User: How does this 63-residue minibinder sit on its target, a DUF4142 domain-containing protein from Bacteroidota?

Target: MKSIFASLSILFLLVSCNQPSAENYFDRTTLNSNKLVGFGSADFDRYAQLQETGQLFKLTNGEMEKTDKISEHITTYIIPDIEKNIEQIEELKPTEETEEMIVKSLRLFNYVKNIYETEYLTIANMMDNGEEVDEINEALSLMNSVTFTKFSVLLEELWEVALPYAEANGIEVKTY

Starting design: KKYRILFLQPAFSQDEAIEILKEEVEEEGEELAEEIASAFFGEDSEDAQKFVKEVEEEEKEKE

Predicted complex (target, then binder):
């Protein structure tokens, strides 16, 4: 079942003459980066915990099913979810005030998607295949050392344009 | 009233972010759980609804 949010967004845009609000621009480009919290080895700690407690799932035709395979969680849920976020950003009409924010956002989200599709799946397959814990931990440490700085820079470059945008448009942002 | 919560510290985990949001609910009041969830996840998101349900269940356990 498609989310009610997605259906309401489509109807709202048609009624409102296809002019997204400042909040819509900010939410799609920047607020959704909250979904990226945990990028790196922390995400894998969470996947392992979900697996251990029987909460790890895959999506089959939009329905949640239990799985023991971290790779299935990533390929059927994590990657499609970030693809949906990217699509929502791509639907935004660039304006003078939003063009740079959109570009920086797409750079961030596409970088993360690429890591999900490459390093994440590699490590997930190691875990799913029961490879040695020490080998898995080395792979996680290497992934973090290679990706954390790039991820942090891309995120900071987005915030540097997005926070002034929020202020100029009366969007109050509390940061952590 | 266009309130948003944004995490700038990429080293946090999702679980740590959720705990911080729960602390905000405890400090500001349970009646603000939906507002806080919406400020972080976006309005009407499935994750926001899950957060609110978890807070409500935890409050019932505290008595």
């Amino acid at each position: 079942m498609k989310s009610i949010f997605a259906s309401l967004s489509i109807l709202f845009l048609l009624v409102s003459c296809n002019q997204p609000s400042a909040e819509n621009y900010f939410d799609r480009t920047t607020l959704n980066s909250n979904k990226l919290v945990g990028f790196g080895s922390a995400d894998f700690d969470r996947y392992a915990q979900l697996q251990e407690t029987g909460q790890l799932f895959k999506l089959t035709n939009g329905e949640m099913e239990k799985t023991d395979k971290i790779s299935e969680h990533i390929t059927t849920y994590i990657i499609p979810d970030i693809e949906k976020n990217i699509e929502q950003i791509e639907e935004l009409k660039p304006t003078e005030e939003t063009e740079e924010m959109i570009v920086k956002s797409l750079r961030l989200f596409n970088y993360v998607k690429n890591i999900y599709e490459t390093e994440y799946l590699t490590i997930a397959n190691m875990m799913d295949n029961g490879e040695e814990v020490d080998e898995i931990n080395e792979a996680l440490s290497l992934m973090n050392s290679v990706t954390f700085t790039k991820f942090s820079v891309l995120l900071e470059e987005l915030w540097e344009v997005a926070l002034p945008y929020a202020e100029a448009n009366g969007i109050e942002v509390k940061t952590y | 009233k266009k309130y948003r919560i944004l995490f700038l510290q990429p080293a946090f985990s999702q679980d740590e972010a959720i705990e911080i949001l729960k602390e905000e609910v405890e400090e500001e009041g349970e009646e603000l759980a939906e507002e806080i969830a919406s400020a972080f996840f976006g309005e009407d998101s499935e994750d926001a609804q899950k957060f609110v349900k978890e807070v409500e269940e935890e409050e019932k356990e505290k008595e």

Reply: All structures and outcomes here are computed, not measured. Binder residues 2 to 8 pair, backbone to backbone, with target residues Glu172 to Tyr176. The following loop reaches the target helix bearing Phe148, and binder Asp15 forms a salt bridge with target Arg46.

User: Binder Arg4 forms a salt bridge with target Asp27 and rests against Phe26 and Leu31; binder Phe41 grazes that leucine. Is swapping arginine 4 to methionine and phenylalanine 41 to tyrosine likely to strengthen binding?

Reply: No, the prediction is neutral, so the start remains the incumbent. Met4 adds packing against target Glu23 and Ile171, perhaps offsetting the lost salt bridge. Tyr41 stays peripheral.

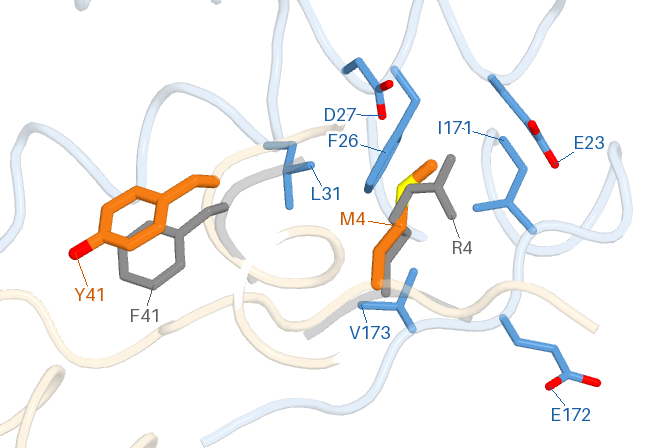
Arginine 4 to methionine and phenylalanine 41 to tyrosine, with old side chains gray, new ones orange and target residues, including Phe26, Asp27 and Leu31, blue. The close-ups each come from a single predicted structure, whose polar contacts are dashed; the discussion ignores those that don't recur across predictions.

User: Binder Pro10 touches target Phe148 and Phe151, and binder Gln14 hydrogen-bonds to the target backbone at Asn34 and Val37. Would proline 10 to leucine with glutamine 14 to methionine make a weaker binder?

Reply: Not weaker; it is predicted to be stronger, and becomes the incumbent. Leu10 also reaches target Ser152 and Leu155, while Met14 trades the hydrogen bonds for packing against Lys35, Val37 and Arg46. Broader nonpolar contact from either swap may explain the gain.

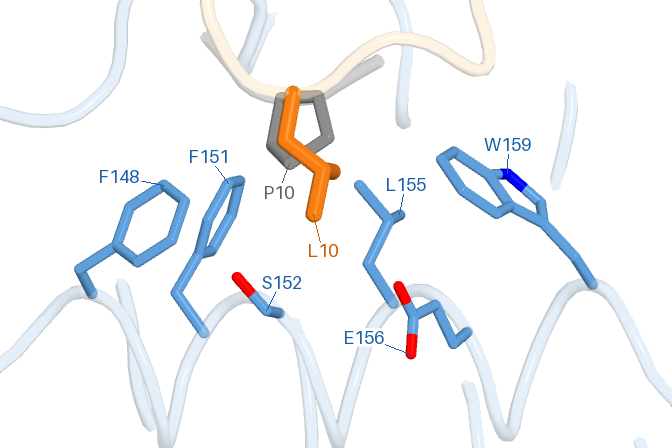
Proline 10 to leucine, beside target Phe148, Phe151, Ser152 and Leu155.

User: Should I expect a boost from leucine 10 to tryptophan, on that same patch, plus phenylalanine 40 to serine? Binder Phe40 lies against target Asn34.

Reply: No, expect a decline; the incumbent stays. Trp10 gains target Trp159 but loses Phe151 and Leu155, and Ser40 keeps only its backbone hydrogen bond to Asn34. Excess bulk at 10 or lost packing at 40 could be responsible.

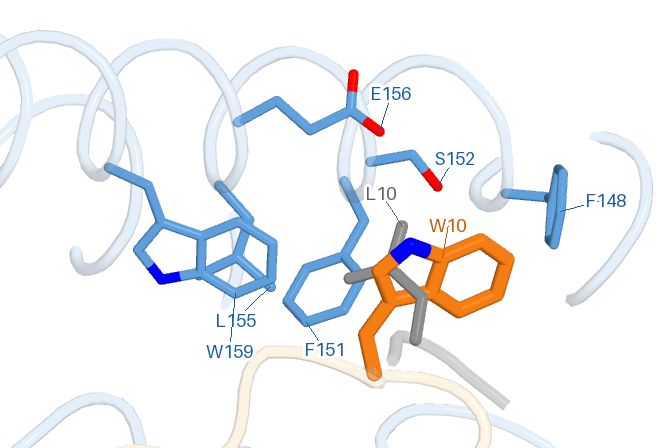
Leucine 10 to tryptophan, beside target Phe148, Ser152 and Trp159.

User: Binder Phe7 leans on target Tyr176 and bonds to Asn34 through its backbone; binder Phe12 shares a backbone hydrogen bond with target Gly38. Do phenylalanine 7 to isoleucine and phenylalanine 12 to leucine leave binding intact?

Reply: Yes, and predicted binding improves, so both carry forward. Ile7 only skims the target, Leu12 keeps the backbone bond, and binder Leu10 gains target Glu156. These contacts don't readily explain the improvement.

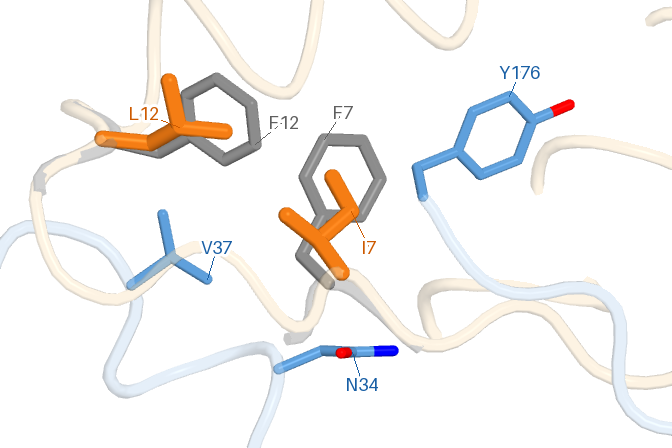
Phenylalanine 7 to isoleucine and phenylalanine 12 to leucine, with target Asn34, Val37 and Tyr176.

User: Binder Lys1 and Glu46 make no lasting target contact. Is a candidate with lysine 1 to methionine and glutamate 46 to isoleucine stronger or weaker than the incumbent?

Reply: Stronger, as modelled, and it takes over. Met1 stays free, but Ile46 settles against target Leu59, Met64 and Tyr77, and binder Lys50 meets target Phe57 and Met64. This newly engaged hydrophobic patch plausibly helps, though neither swap is tested alone.

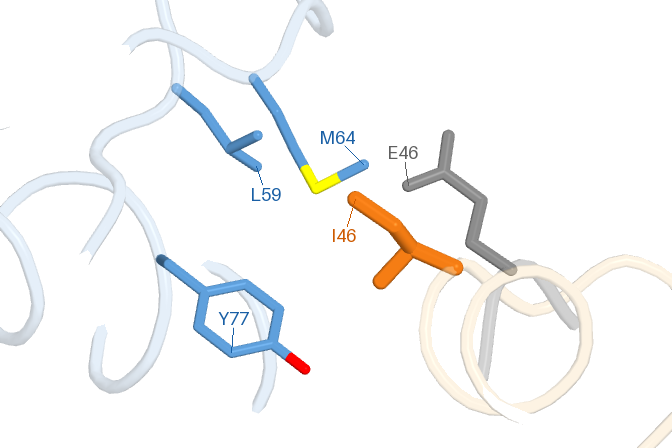
Glutamate 46 to isoleucine, with target Leu59, Met64 and Tyr77.

User: Binder Ile5 touches target Tyr176; binder Glu24 hydrogen-bonds to that tyrosine and forms a salt bridge with target Lys174. Could isoleucine 5 to leucine with glutamate 24 to aspartate weaken the interaction?

Reply: Yes, weakening is predicted, so neither is kept. Leu5 shifts toward target Lys174 and Thr175, and the shorter Asp24 retains the salt bridge but not the hydrogen bond. Both let go of Tyr176, which may be the cost.

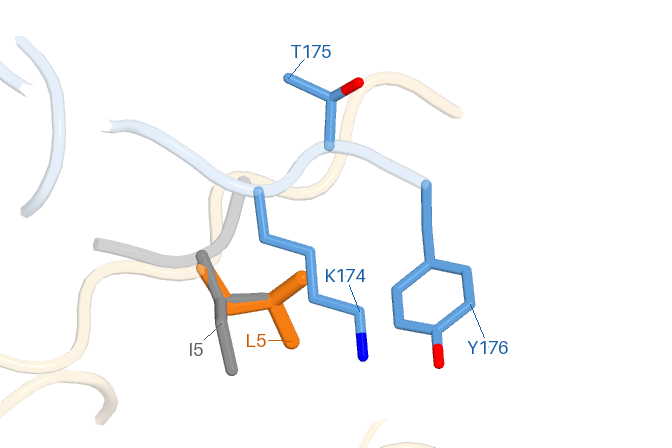
Isoleucine 5 to leucine, with target Lys174, Thr175 and Tyr176.

User: Binder Leu6 nestles against target Thr30, Leu31 and Val173, while binder Ala11 brushes target Phe148. Are leucine 6 to methionine and alanine 11 to aspartate likely to strengthen binding?

Reply: Yes, that is the prediction, and this candidate becomes the incumbent. Met6 keeps those neighbours and adds target Asn34, while Asp11 remains marginal. Methionine's longer, flexible chain may fit better, though the aspartate could contribute.

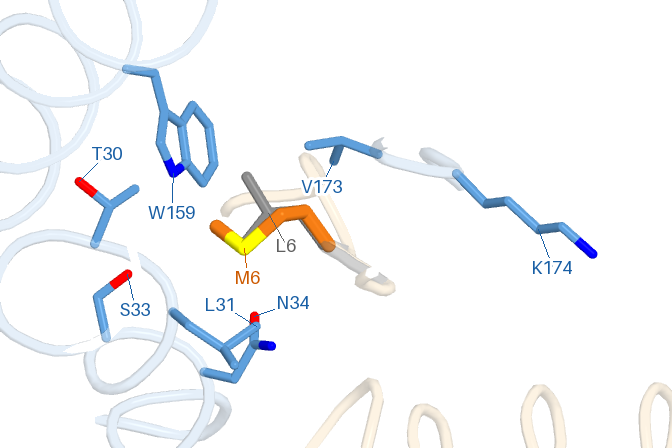
Leucine 6 to methionine, among target Thr30, Leu31, Asn34 and Val173.

User: Binder Glu23 has no stable target partner, and binder Ser38 grazes target Leu31. Would glutamate 23 to lysine with serine 38 to glutamate make a weaker binder?

Reply: Yes, a weaker one is predicted, and both swaps are dropped. Neither new side chain gains a contact, leaving the cause unclear.

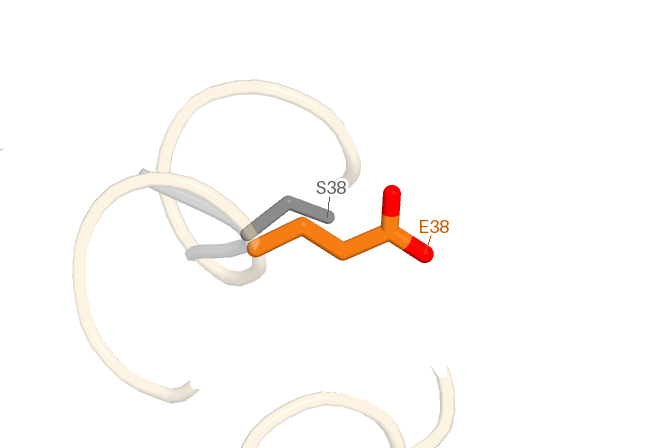
Serine 38 to glutamate, with no target residue near enough to draw.

User: Binder Ile18 skims target Arg46, and binder Lys50 rests on target Phe57. Should I expect isoleucine 18 to leucine and lysine 50 to leucine to boost binding?

Reply: No, expect little change; the incumbent holds. Leu18 stays marginal and Leu50 adds target Met64, but binder Leu12 loses target Val37. Gains and losses may cancel.

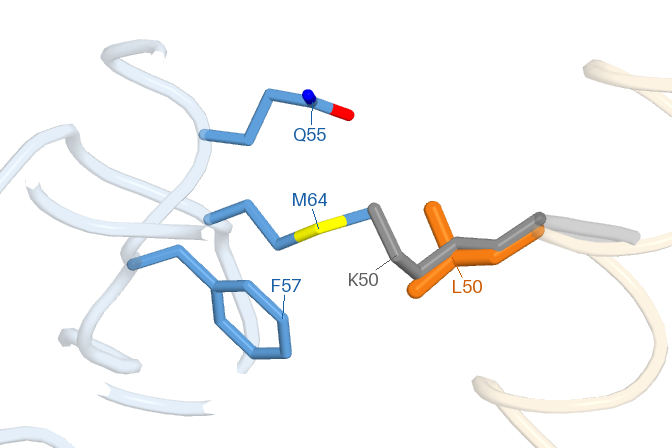
Lysine 50 to leucine, near target Gln55, Phe57 and Met64.

User: Does isoleucine 18 to leucine leave binding intact alongside glutamate 27 to lysine? Binder Glu27 is off the interface.

Reply: Yes, predicted binding is essentially untouched, and neither is adopted. Leu18 still only brushes target Arg46 and Lys27 finds no partner, which probably explains the tie.

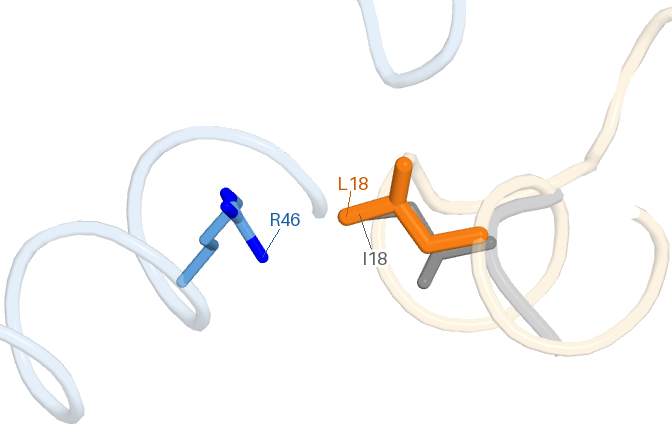
Isoleucine 18 to leucine, near target Arg46.

User: Take glutamate 23 to lysine, off the interface, with lysine 50 to leucine, at target Phe57. Is that candidate stronger or weaker?

Reply: Weaker, by prediction, so the incumbent stays. Leu50 keeps Phe57, while binder Met6 loses target Asn34. Binder Lys23 now appears in two losing candidates, which casts suspicion on the charge reversal, although it makes no steady target contact.

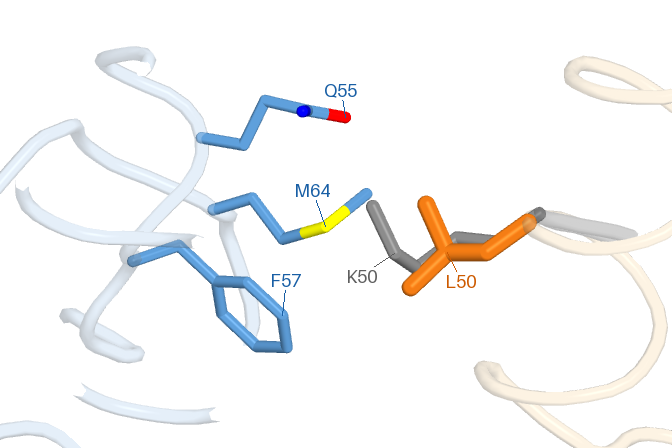
Lysine 50 to leucine, beside target Phe57 and Met64.

User: Could lysine 50 to leucine weaken the interaction when paired with glutamate 63 to glutamine? Binder Glu63 has no regular target contact.

Reply: Yes, modelled binding weakens, so both are discarded. Gln63 stays free and Leu50 touches target Phe57 and Met64. Elsewhere, binder Arg4 loses its backbone bond to target Glu172, and binder Met6 loses target Asn34. A looser strand might be responsible, though its link to these swaps is unclear.

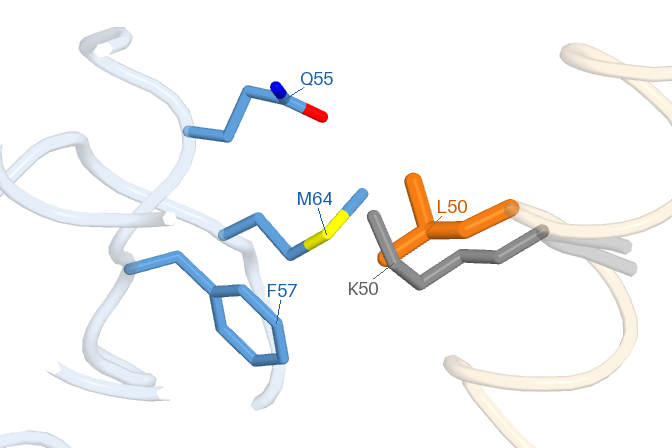
Lysine 50 to leucine, with target Gln55, Phe57 and Met64.

User: Binder Ile18 and Ser38 hardly reach target Arg46 and Leu31, respectively. Is combining isoleucine 18 to leucine with serine 38 to glutamate likely to strengthen binding?

Reply: No, it is computed to be neutral, leaving the incumbent in place. Both replacements stay at the rim, presumably too far out to matter.

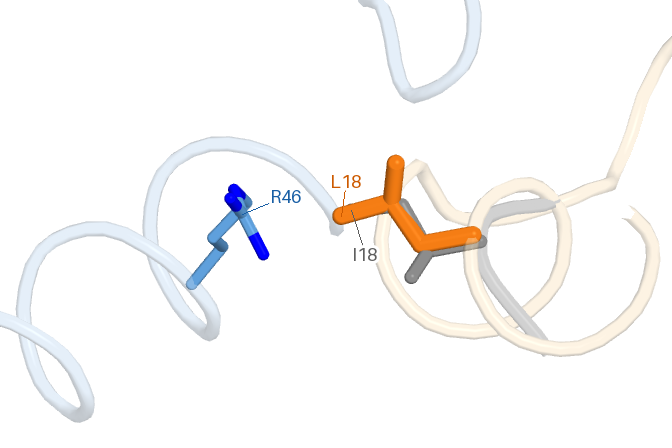
Isoleucine 18 to leucine, beside target Arg46.

User: Would serine 38 to glutamate with glutamate 54 to leucine give a weaker binder? Binder Glu54 lacks a steady target partner.

Reply: Not weaker, just about equivalent in the predictions, so neither is kept. Glu38 still grazes target Leu31, and Leu54 apparently finds no target surface to cover.

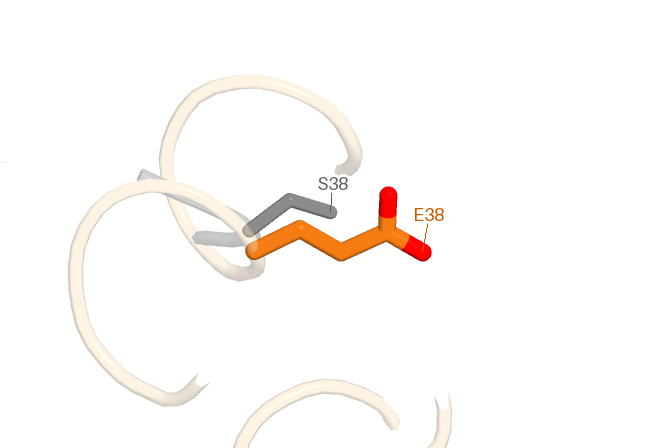
Serine 38 to glutamate, with no target residue close enough to show.

User: Binder Gln9 lightly brushes target Trp159 and Tyr176. Should I expect a boost from glutamine 9 to aspartate, together with lysine 50 to leucine at target Phe57?

Reply: No, expect similar binding and the same incumbent. Asp9 skims only Tyr176, and Leu50 again adds target Met64, a contact that seems to bring little.

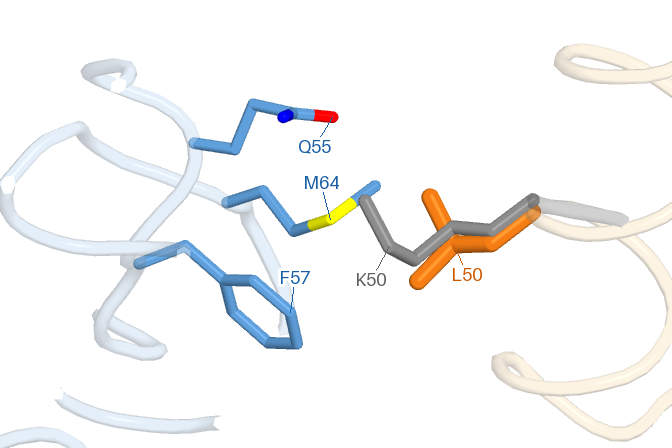
Lysine 50 to leucine, alongside target Phe57 and Met64.

User: Could glutamate 27 to lysine, off the interface, and serine 38 to glutamate, near target Leu31, weaken the interaction?

Reply: Unlikely; predicted binding stays similar, and the incumbent remains. Neither charge finds a new target partner, so both positions appear tolerant.

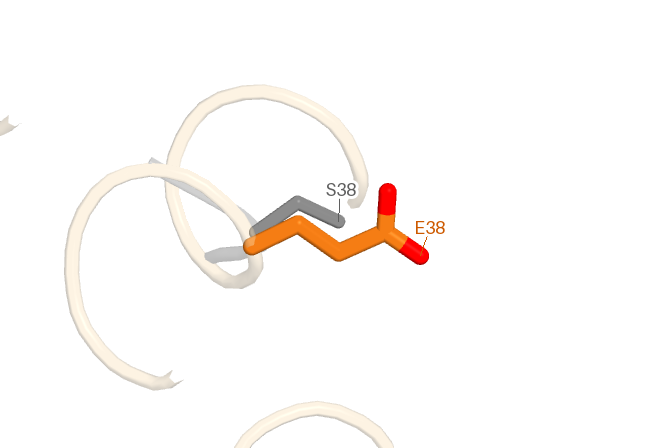
Serine 38 to glutamate, without any target residue in drawing range.

User: Which design is best overall, and what does this target want?

Reply: The incumbent, which is predicted to bind far better than the start, with a confidently modelled interface. It carries Met1, Met6, Ile7, Leu10, Asp11, Leu12, Met14 and Ile46.

Final design: MKYRIMILQLDLSMDEAIEILKEEVEEEGEELAEEIASAFFGEDSIDAQKFVKEVEEEEKEKE

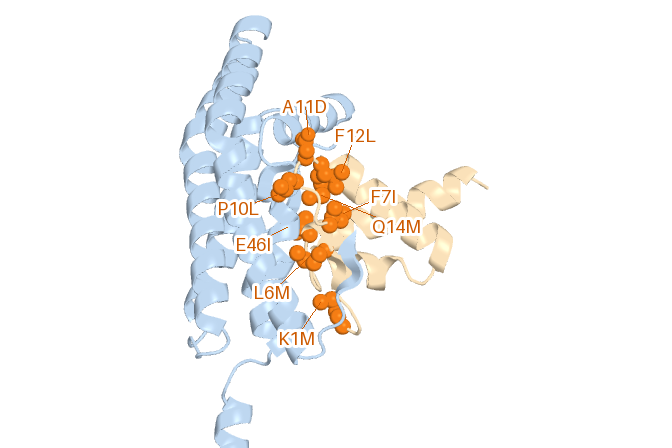
The whole final complex, with the target pale blue, the binder pale orange and side chains that differ from the start as orange spheres.

The predictions favor a binder that pairs with target Glu172 to Tyr176 through the backbone of positions 4, 6 and 8, supported by nonpolar side chains. They favor flexible methionines at 6, against target Thr30, Leu31 and Asn34, and at 14, against Lys35, Val37 and Arg46. Leucine suits position 10, beside target Leu155 and Trp159, and isoleucine suits 46, on target Leu59 and Tyr77. The best design also keeps polar links from binder Arg4, Asp15 and Glu24 to target Asp27, Arg46 and Tyr176, respectively.

Because the swaps come in pairs, individual credit is an inference. The predictions argue against tryptophan at binder position 10 with serine at 40, leucine at 5 with aspartate at 24, and probably lysine at 23. Candidates with leucine at 50 tie or lose, and the swaps tried at peripheral positions 18, 27, 38 and 54 bring no predicted gain.